A binder for the bacterial protein CalR8 faces a problem of mixed chemistry. The site considered here spans helices, strands and loops, and it sets positively charged arginines among valines, a leucine and several polar side chains. Covering the nonpolar groups means displacing water from their charged and polar neighbours, a cost that well-placed hydrogen bonds or salt bridges must repay.

The sequence of the CalR8 target is: MHIDAFQTLADPTRRRIVETLRRGERQVGDIVEEAGVHQSGVSRHLRILHESGFVSVRPDGQRRLYSLKPEPFQELDAWLSPYRKLWEERLDRFGAALEQRQKQKNKK

The starting binder is a nanobody of 124 residues: QVQLQQSGGGLVQAGGSLRLSCAASGRTDDIFAMGWFRQAPGKEREFVGGIHWLDSDTTYADSVRGRFTISRDDAKATVYLQMNSLKPEDTAVYYCATDLYDSASFRPSAFDIWGQGTQVTVSS

Co-folded model of the target and the binder:
Amino acid sequence: MHIDAFQTLADPTRRRIVETLRRGERQVGDIVEEAGVHQSGVSRHLRILHESGFVSVRPDGQRRLYSLKPEPFQELDAWLSPYRKLWEERLDRFGAALEQRQKQKNKK
Amino acid sequence: QVQLQQSGGGLVQAGGSLRLSCAASGRTDDIFAMGWFRQAPGKEREFVGGIHWLDSDTTYADSVRGRFTISRDDAKATVYLQMNSLKPEDTAVYYCATDLYDSASFRPSAFDIWGQGTQVTVSS
């Protein structure tokens, strides 16, 4: 699975497509309508999303049904986790410092 | 804003082989599918085979299944029709076409841009 999730999602059209697919499996006509994206270039965006592992395609006769794959989102979550922990630690230290300042003010 | 340029074709003996090419240029980002069609004199244009762009899934008319193969060059918006075990009944003008709107159909009316046509003649 690719660590290039940020590059793939940098494009606002691809983000809209991904958000639409959160609601379930869709064909292209539904994606264009529901995501409010321009018909031009949708084929290319779906190909990029498919090649990057964000989207899977299921044949249904001549239709192609697109859905999200969980793996790149799991990788993004893993990438964010240390940063969340860092800020949680900073917020805890800030909270402790505020409590200490408050206690000192109250003794006056 | 997509243009299709066909090449290949010609005269071949029954049992022989030919390879047709269809190169797309311009706004090729819009392609959802490409199809091959043929039209014999006095007959309607009929579906031969097609390829979906994203997953390269192919579909063939019953009359050519097992004899014709569609492939594509991923780096160039180019599709090939490999025609093997040719029969006189395969004689026709062959057209490539592209579906720019995801019609989910291989009927001729579902295709937006057409190539110029290539004559294939299979002699007995």

All structures and binding effects described here are computational predictions, and none is measured experimentally. Residues are numbered sequentially along each chain, not by an antibody convention. Each variant is made from the reference, the best design so far, and compared with it. The first reference is the starting nanobody, which has no reliably modelled position on the target.

For A104H, in the binder's CDR3, the predicted verdict on binding is unfavorable. A methyl group gives way to a larger, polar imidazole ring, but neither version settles into a trustworthy pose, so contacts cannot explain the loss. A104 stays.

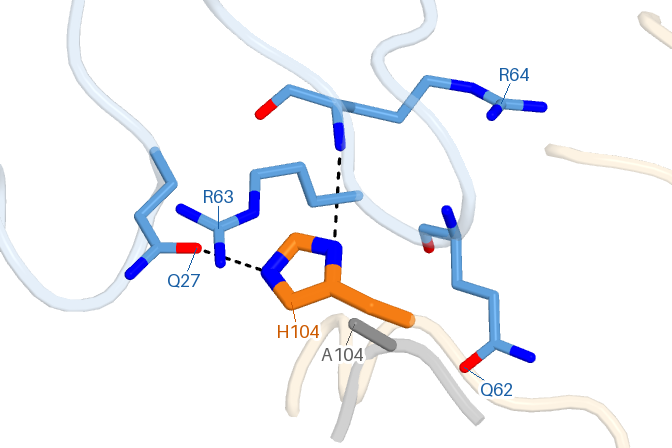
A104H is shown with the old side chain in gray, the new one in orange, and target residues Q27, Q62, R63 and R64 in blue. Throughout, dashed lines are the polar contacts of just the one model drawn; only those that persist from model to model count as bonds in the text.

The H52F variant, altered in CDR2, is predicted to bind less strongly. Phenylalanine keeps a flat ring but cannot form the side-chain hydrogen bonds of histidine. With the complex uncertain both before and after, no particular interaction can be blamed, and the mutation is dropped.

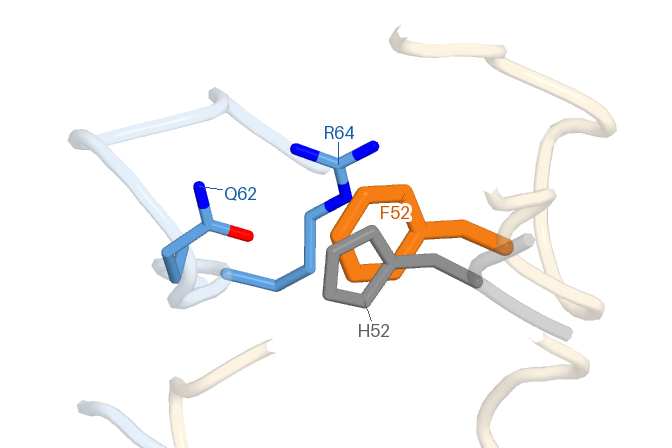
H52F is shown with target residues Q62 and R64.

With F32N, in CDR1, modelled binding worsens. A small polar amide replaces a hydrophobic ring, and the nanobody still finds no dependable placement from which to read a cause. The reference keeps F32.

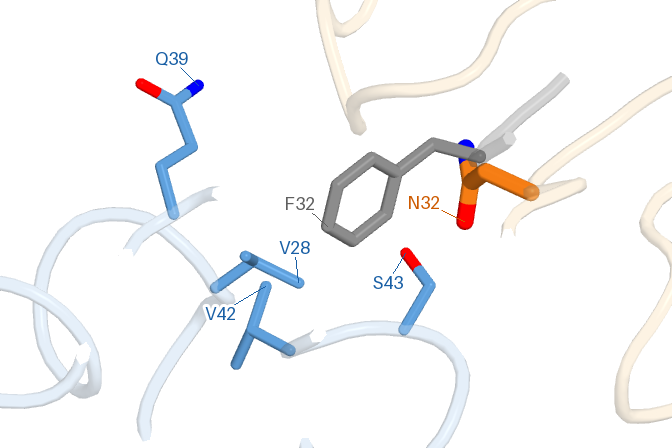
F32N is shown with target residues V28, Q39, V42 and S43.

The computed affinity of H52Y is compromised. Tyrosine offers a hydroxyl that phenylalanine lacks, yet the pose remains unresolved. Since both larger rings fall short, the size or hydrogen-bonding geometry of histidine may matter at this CDR2 position, and H52 is retained.

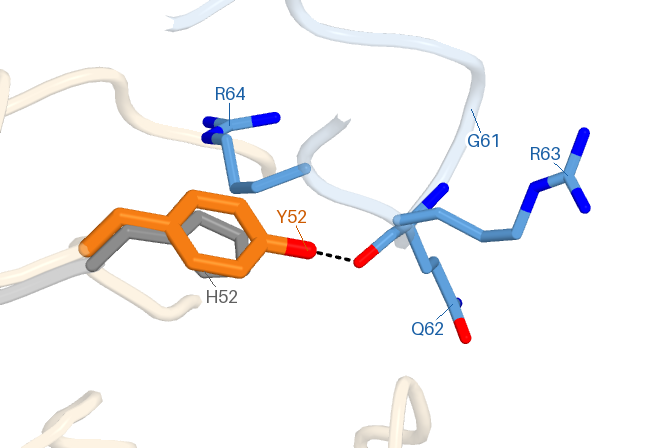
H52Y is shown with target residues G61, Q62, R63 and R64.

Should the binder carry D55Y, in CDR2, its affinity is expected to fall. The mutation removes a negative charge and adds bulk at once, and without a credible complex the two effects cannot be separated. D55 remains.

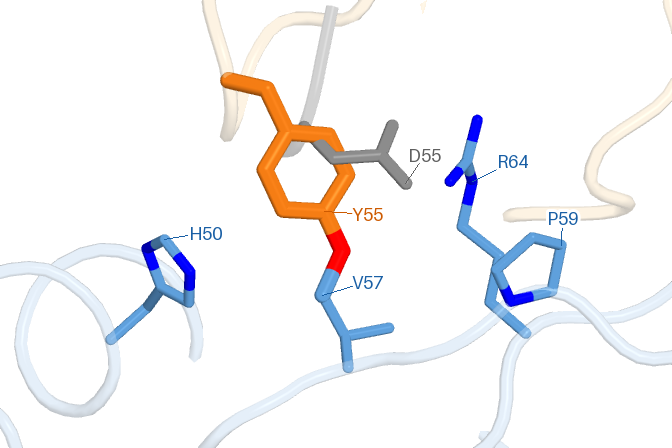
D55Y is shown with target residues H50, V57, P59 and R64.

The same exchange further along CDR2, D57Y, also receives an unfavorable prediction. Giving up a carboxylate could be costly against an arginine-rich site, but this is conjecture while the binding mode is undefined. The starting sequence is still the reference.

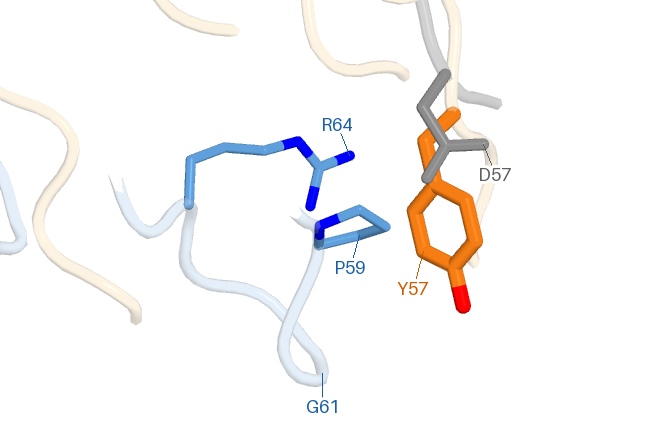
D57Y is shown with target residues P59, G61 and R64.

The S105G variant, altered in CDR3, is predicted to bind more strongly. The nanobody now adopts a well-defined pose, in which G105 only grazes the target's Q62. So little contact can hardly account for the gain. Glycine permits backbone angles that are difficult for other residues, and it may let CDR3 take a shape that fits the target. S105G becomes the reference.

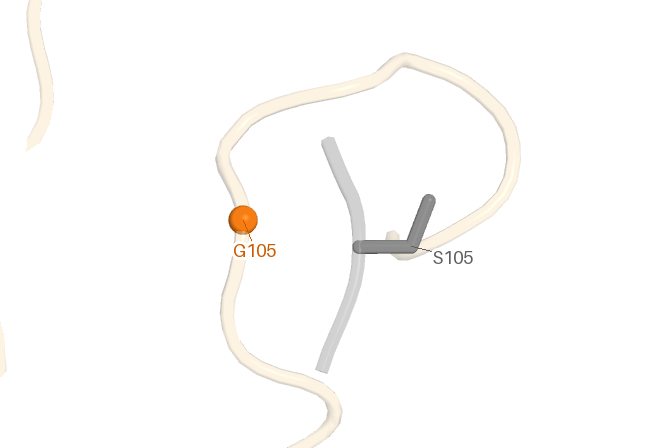
S105G is shown in close-up, with no target residue near enough to be drawn.

With D55W, modelled binding worsens sharply. In the reference, the binder's D55 lies against V57 on a target strand, whereas with tryptophan the whole pose becomes unreliable. Together with D55Y, this suggests that the position has little room for an aromatic ring, needs its negative charge, or both. The mutation is discarded.

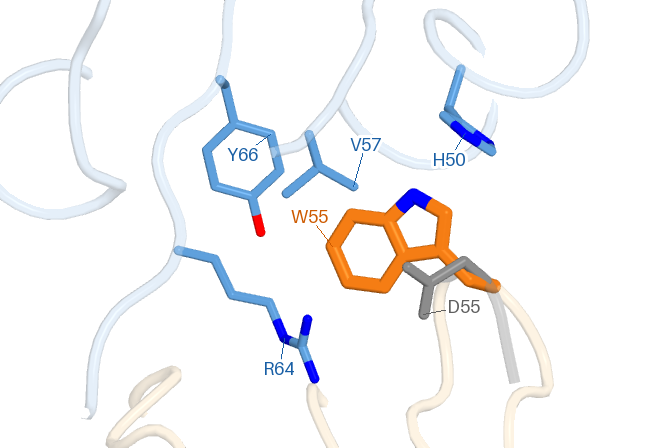
D55W is shown with target residues H50, V57, R64 and Y66.

The predicted affinity of D29L, in CDR1, is compromised. The binder's D29 forms salt bridges with R44 and R47 on a target helix, rests against R44, and shares a backbone-to-backbone hydrogen bond with it. Leucine preserves only the packing, and the binder's framework residue R72 now comes close to the like-charged R47. Nonpolar contact appears to be a poor substitute for charge pairing here, so D29 is kept.

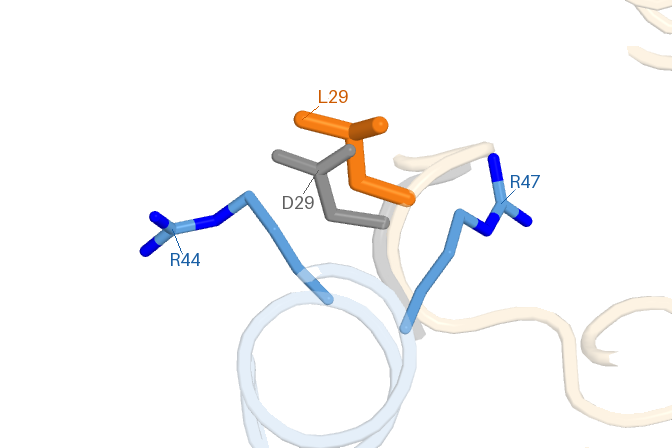
D29L is shown with target residues R44 and R47.

Should the binder carry Y101R, in CDR3, its affinity is expected to rise. Tyrosine packs against Q39 in a target loop, while arginine merely brushes Q39 and V28. The contacts do not explain the improvement, as the new residue makes no salt bridge or hydrogen bond with the target. Perhaps the rigid ring is awkward to accommodate and a flexible chain less so. Y101R is carried forward.

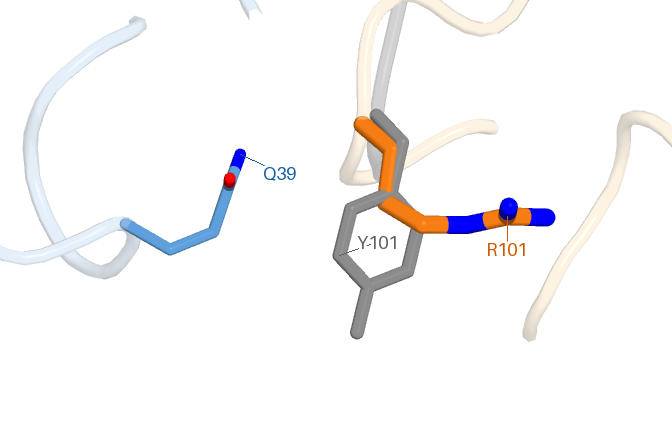
Y101R is shown with target residue Q39.

For R101M, the computed verdict is neutral. Methionine loses the faint contact with V28 and keeps the one with Q39, while the binder's neighbouring D102 gains a salt bridge to the target's R64. Because an uncharged chain does about as well as arginine, the earlier gain probably owes more to removing tyrosine than to adding positive charge. The reference retains R101.

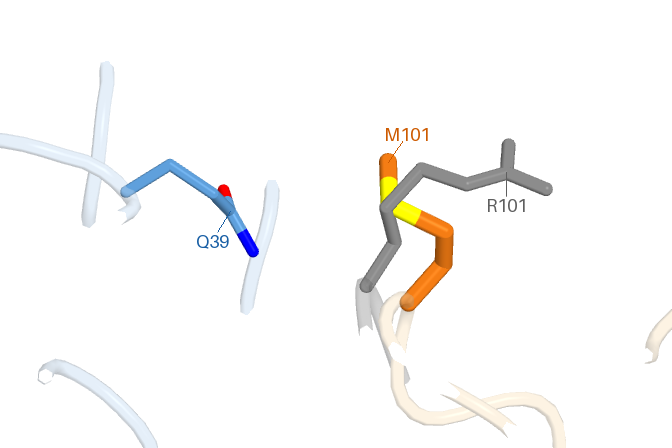
R101M is shown with target residue Q39.

The F32D variant is predicted to bind far less strongly. In the reference, the binder's F32 packs against V28, V42 and S43, a largely nonpolar patch on the target's helices. With aspartate, no convincing pose survives. A short, charged side chain would leave the valines poorly covered and be costly to bury, so the site's many arginines do not make an acid welcome everywhere. F32 stays.

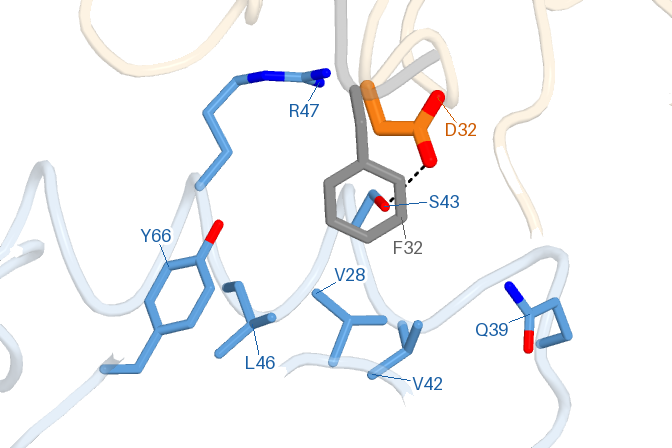
F32D is shown with target residues V28, Q39, V42, S43, L46, R47 and Y66.

With F32H, modelled binding again worsens greatly. The packing on V28, V42 and S43 gives way to an indeterminate complex, even though histidine is aromatic. A smaller, more polar ring is apparently not enough for this patch, and the reference is unchanged.

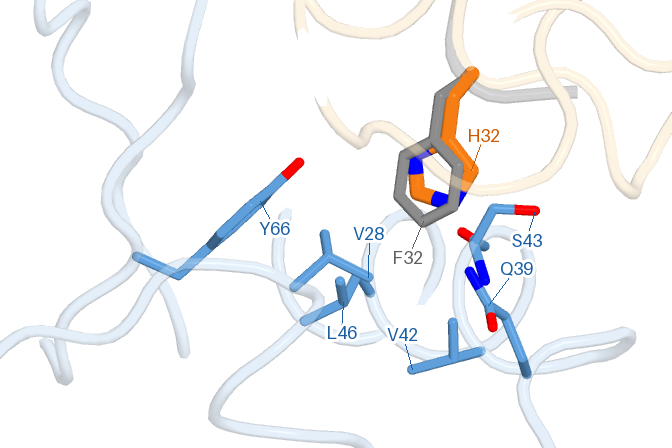
F32H is shown with target residues V28, Q39, V42, S43, L46 and Y66.

The computed affinity of L54T, in CDR2, is improved. Leucine packs against the target's L46, R47 and H50. Threonine keeps the contact with H50, adds one with Y66, and hydrogen-bonds to H50 through its backbone, while the binder's D55 also comes to rest on H50. The smaller residue may let the loop sit more snugly between helix and strand. The gain comes despite two like-charge approaches, of the binder's R72 to the target's R47 and of the binder's D74 to the target's E51. L54T joins the reference.

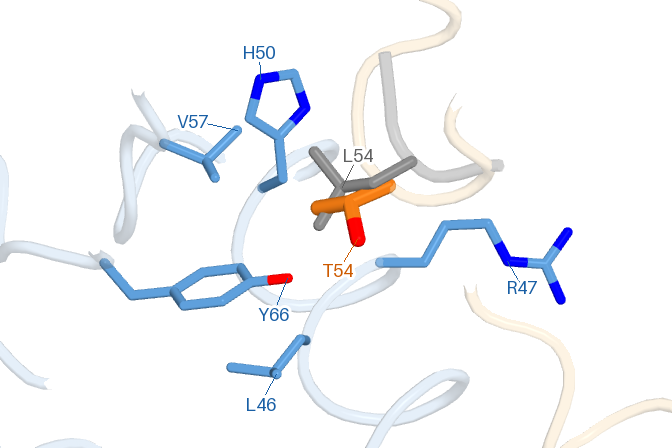
L54T is shown with target residues L46, R47, H50, V57 and Y66.

Should the binder carry A104D, its affinity is expected to fall. Alanine packs against the target's Q62 and R63 and forms a backbone-to-backbone hydrogen bond with Q62. Aspartate keeps all of this and adds packing on P59 and G61, hydrogen bonds to the backbone of D60 and G61, and a salt bridge with R64. These richer contacts do not explain the loss. Since histidine also fares worse here, a larger polar group may cost more in desolvation or loop strain than it returns. A104 is retained.

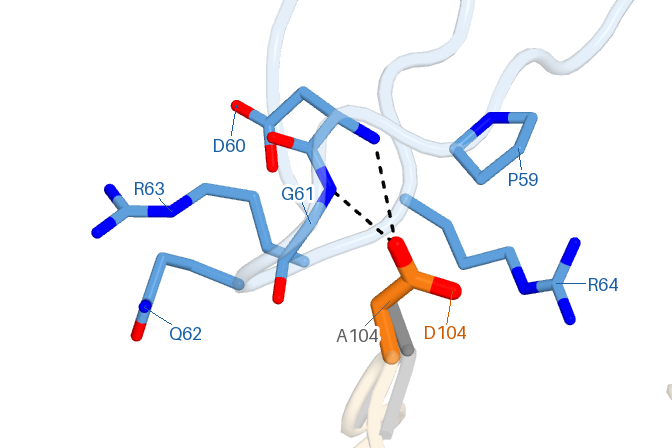
A104D is shown with target residues P59, D60, G61, Q62, R63 and R64.

For W53F, in CDR2, the predicted verdict is favorable. Both rings make only glancing contact with the target's S43 and R47, so the contacts offer no reason for the difference. The smaller ring may simply be easier to fit within the loop. W53F is adopted.

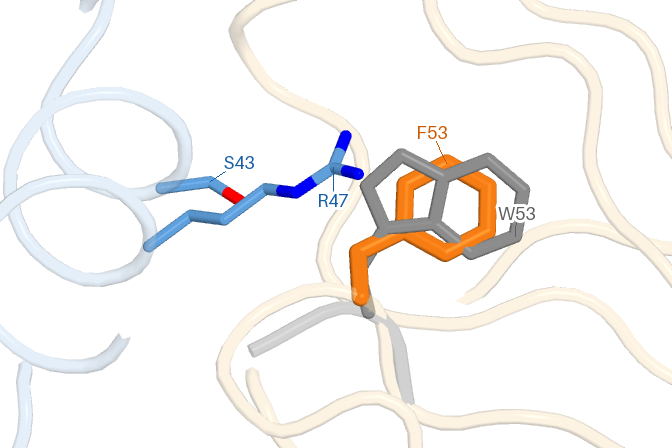
W53F is shown with target residues S43 and R47.

The F32L variant is predicted to bind much less strongly. Leucine is hydrophobic, yet it does not reproduce the packing of F32 on the target's V28, V42 and S43, and the pose can no longer be trusted. Taken with asparagine, aspartate and histidine, it implies that this patch calls for the size and flat shape of phenylalanine as well as its nonpolar character. F32 is kept.

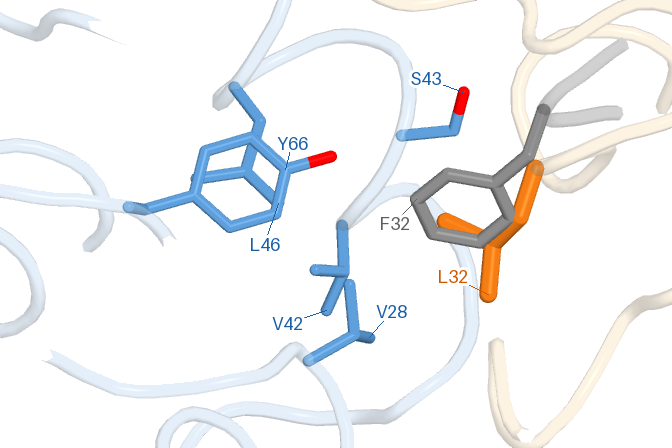
F32L is shown with target residues V28, V42, S43, L46 and Y66.

The best design overall combines W53F, L54T, Y101R and S105G. It has a confidently modelled interface and is predicted to bind far better than the starting nanobody.

Its sequence is: QVQLQQSGGGLVQAGGSLRLSCAASGRTDDIFAMGWFRQAPGKEREFVGGIHFTDSDTTYADSVRGRFTISRDDAKATVYLQMNSLKPEDTAVYYCATDLRDSAGFRPSAFDIWGQGTQVTVSS

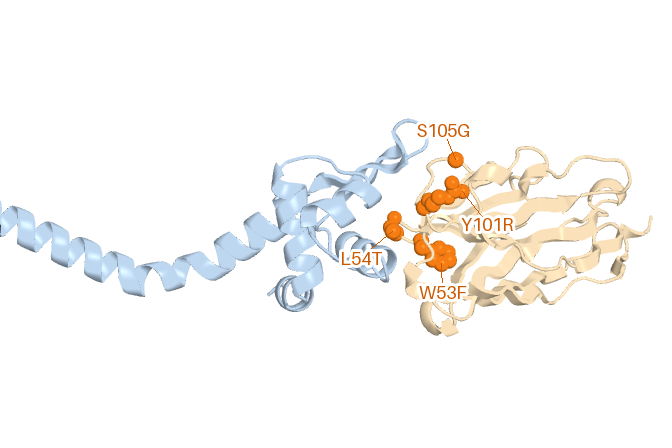
The final complex is shown with the target in pale blue, the binder in pale orange, and the side chains that differ from the start as orange spheres.

Against this site on CalR8, the predictions favor a nonpolar aromatic anchor surrounded by compact polar and acidic residues. In CDR1, phenylalanine at 32 covers the target's V28, V42 and S43, and aspartate at 29 pairs with R44. The binder's D30 and I31 add hydrogen bonds to G41 and S43, although neither is varied here.

In CDR2, the predictions favor histidine at 52, threonine at 54 and aspartate at 55, all of which engage the target's R64 in the final model, the first two by hydrogen bonds and the last by a salt bridge. T54 also hydrogen-bonds to H50 and Y66, and phenylalanine is preferred to tryptophan at 53. In CDR3, the untested D102 binds the target's R64 and Y66, while a small alanine at 104 lies along Q62 and R63. Glycine at 105 and a flexible chain at 101 seem to help indirectly. The framework's D74 pairs with the target's R47, but its closeness to E51, like that of the binder's R72 to R47, remains a possible liability.

The predictions argue against replacing F32 with smaller or more polar residues, exchanging D29 for a hydrophobe, placing large aromatic rings at 52, 55 or 57, and putting larger polar groups at 104, even when they add contacts.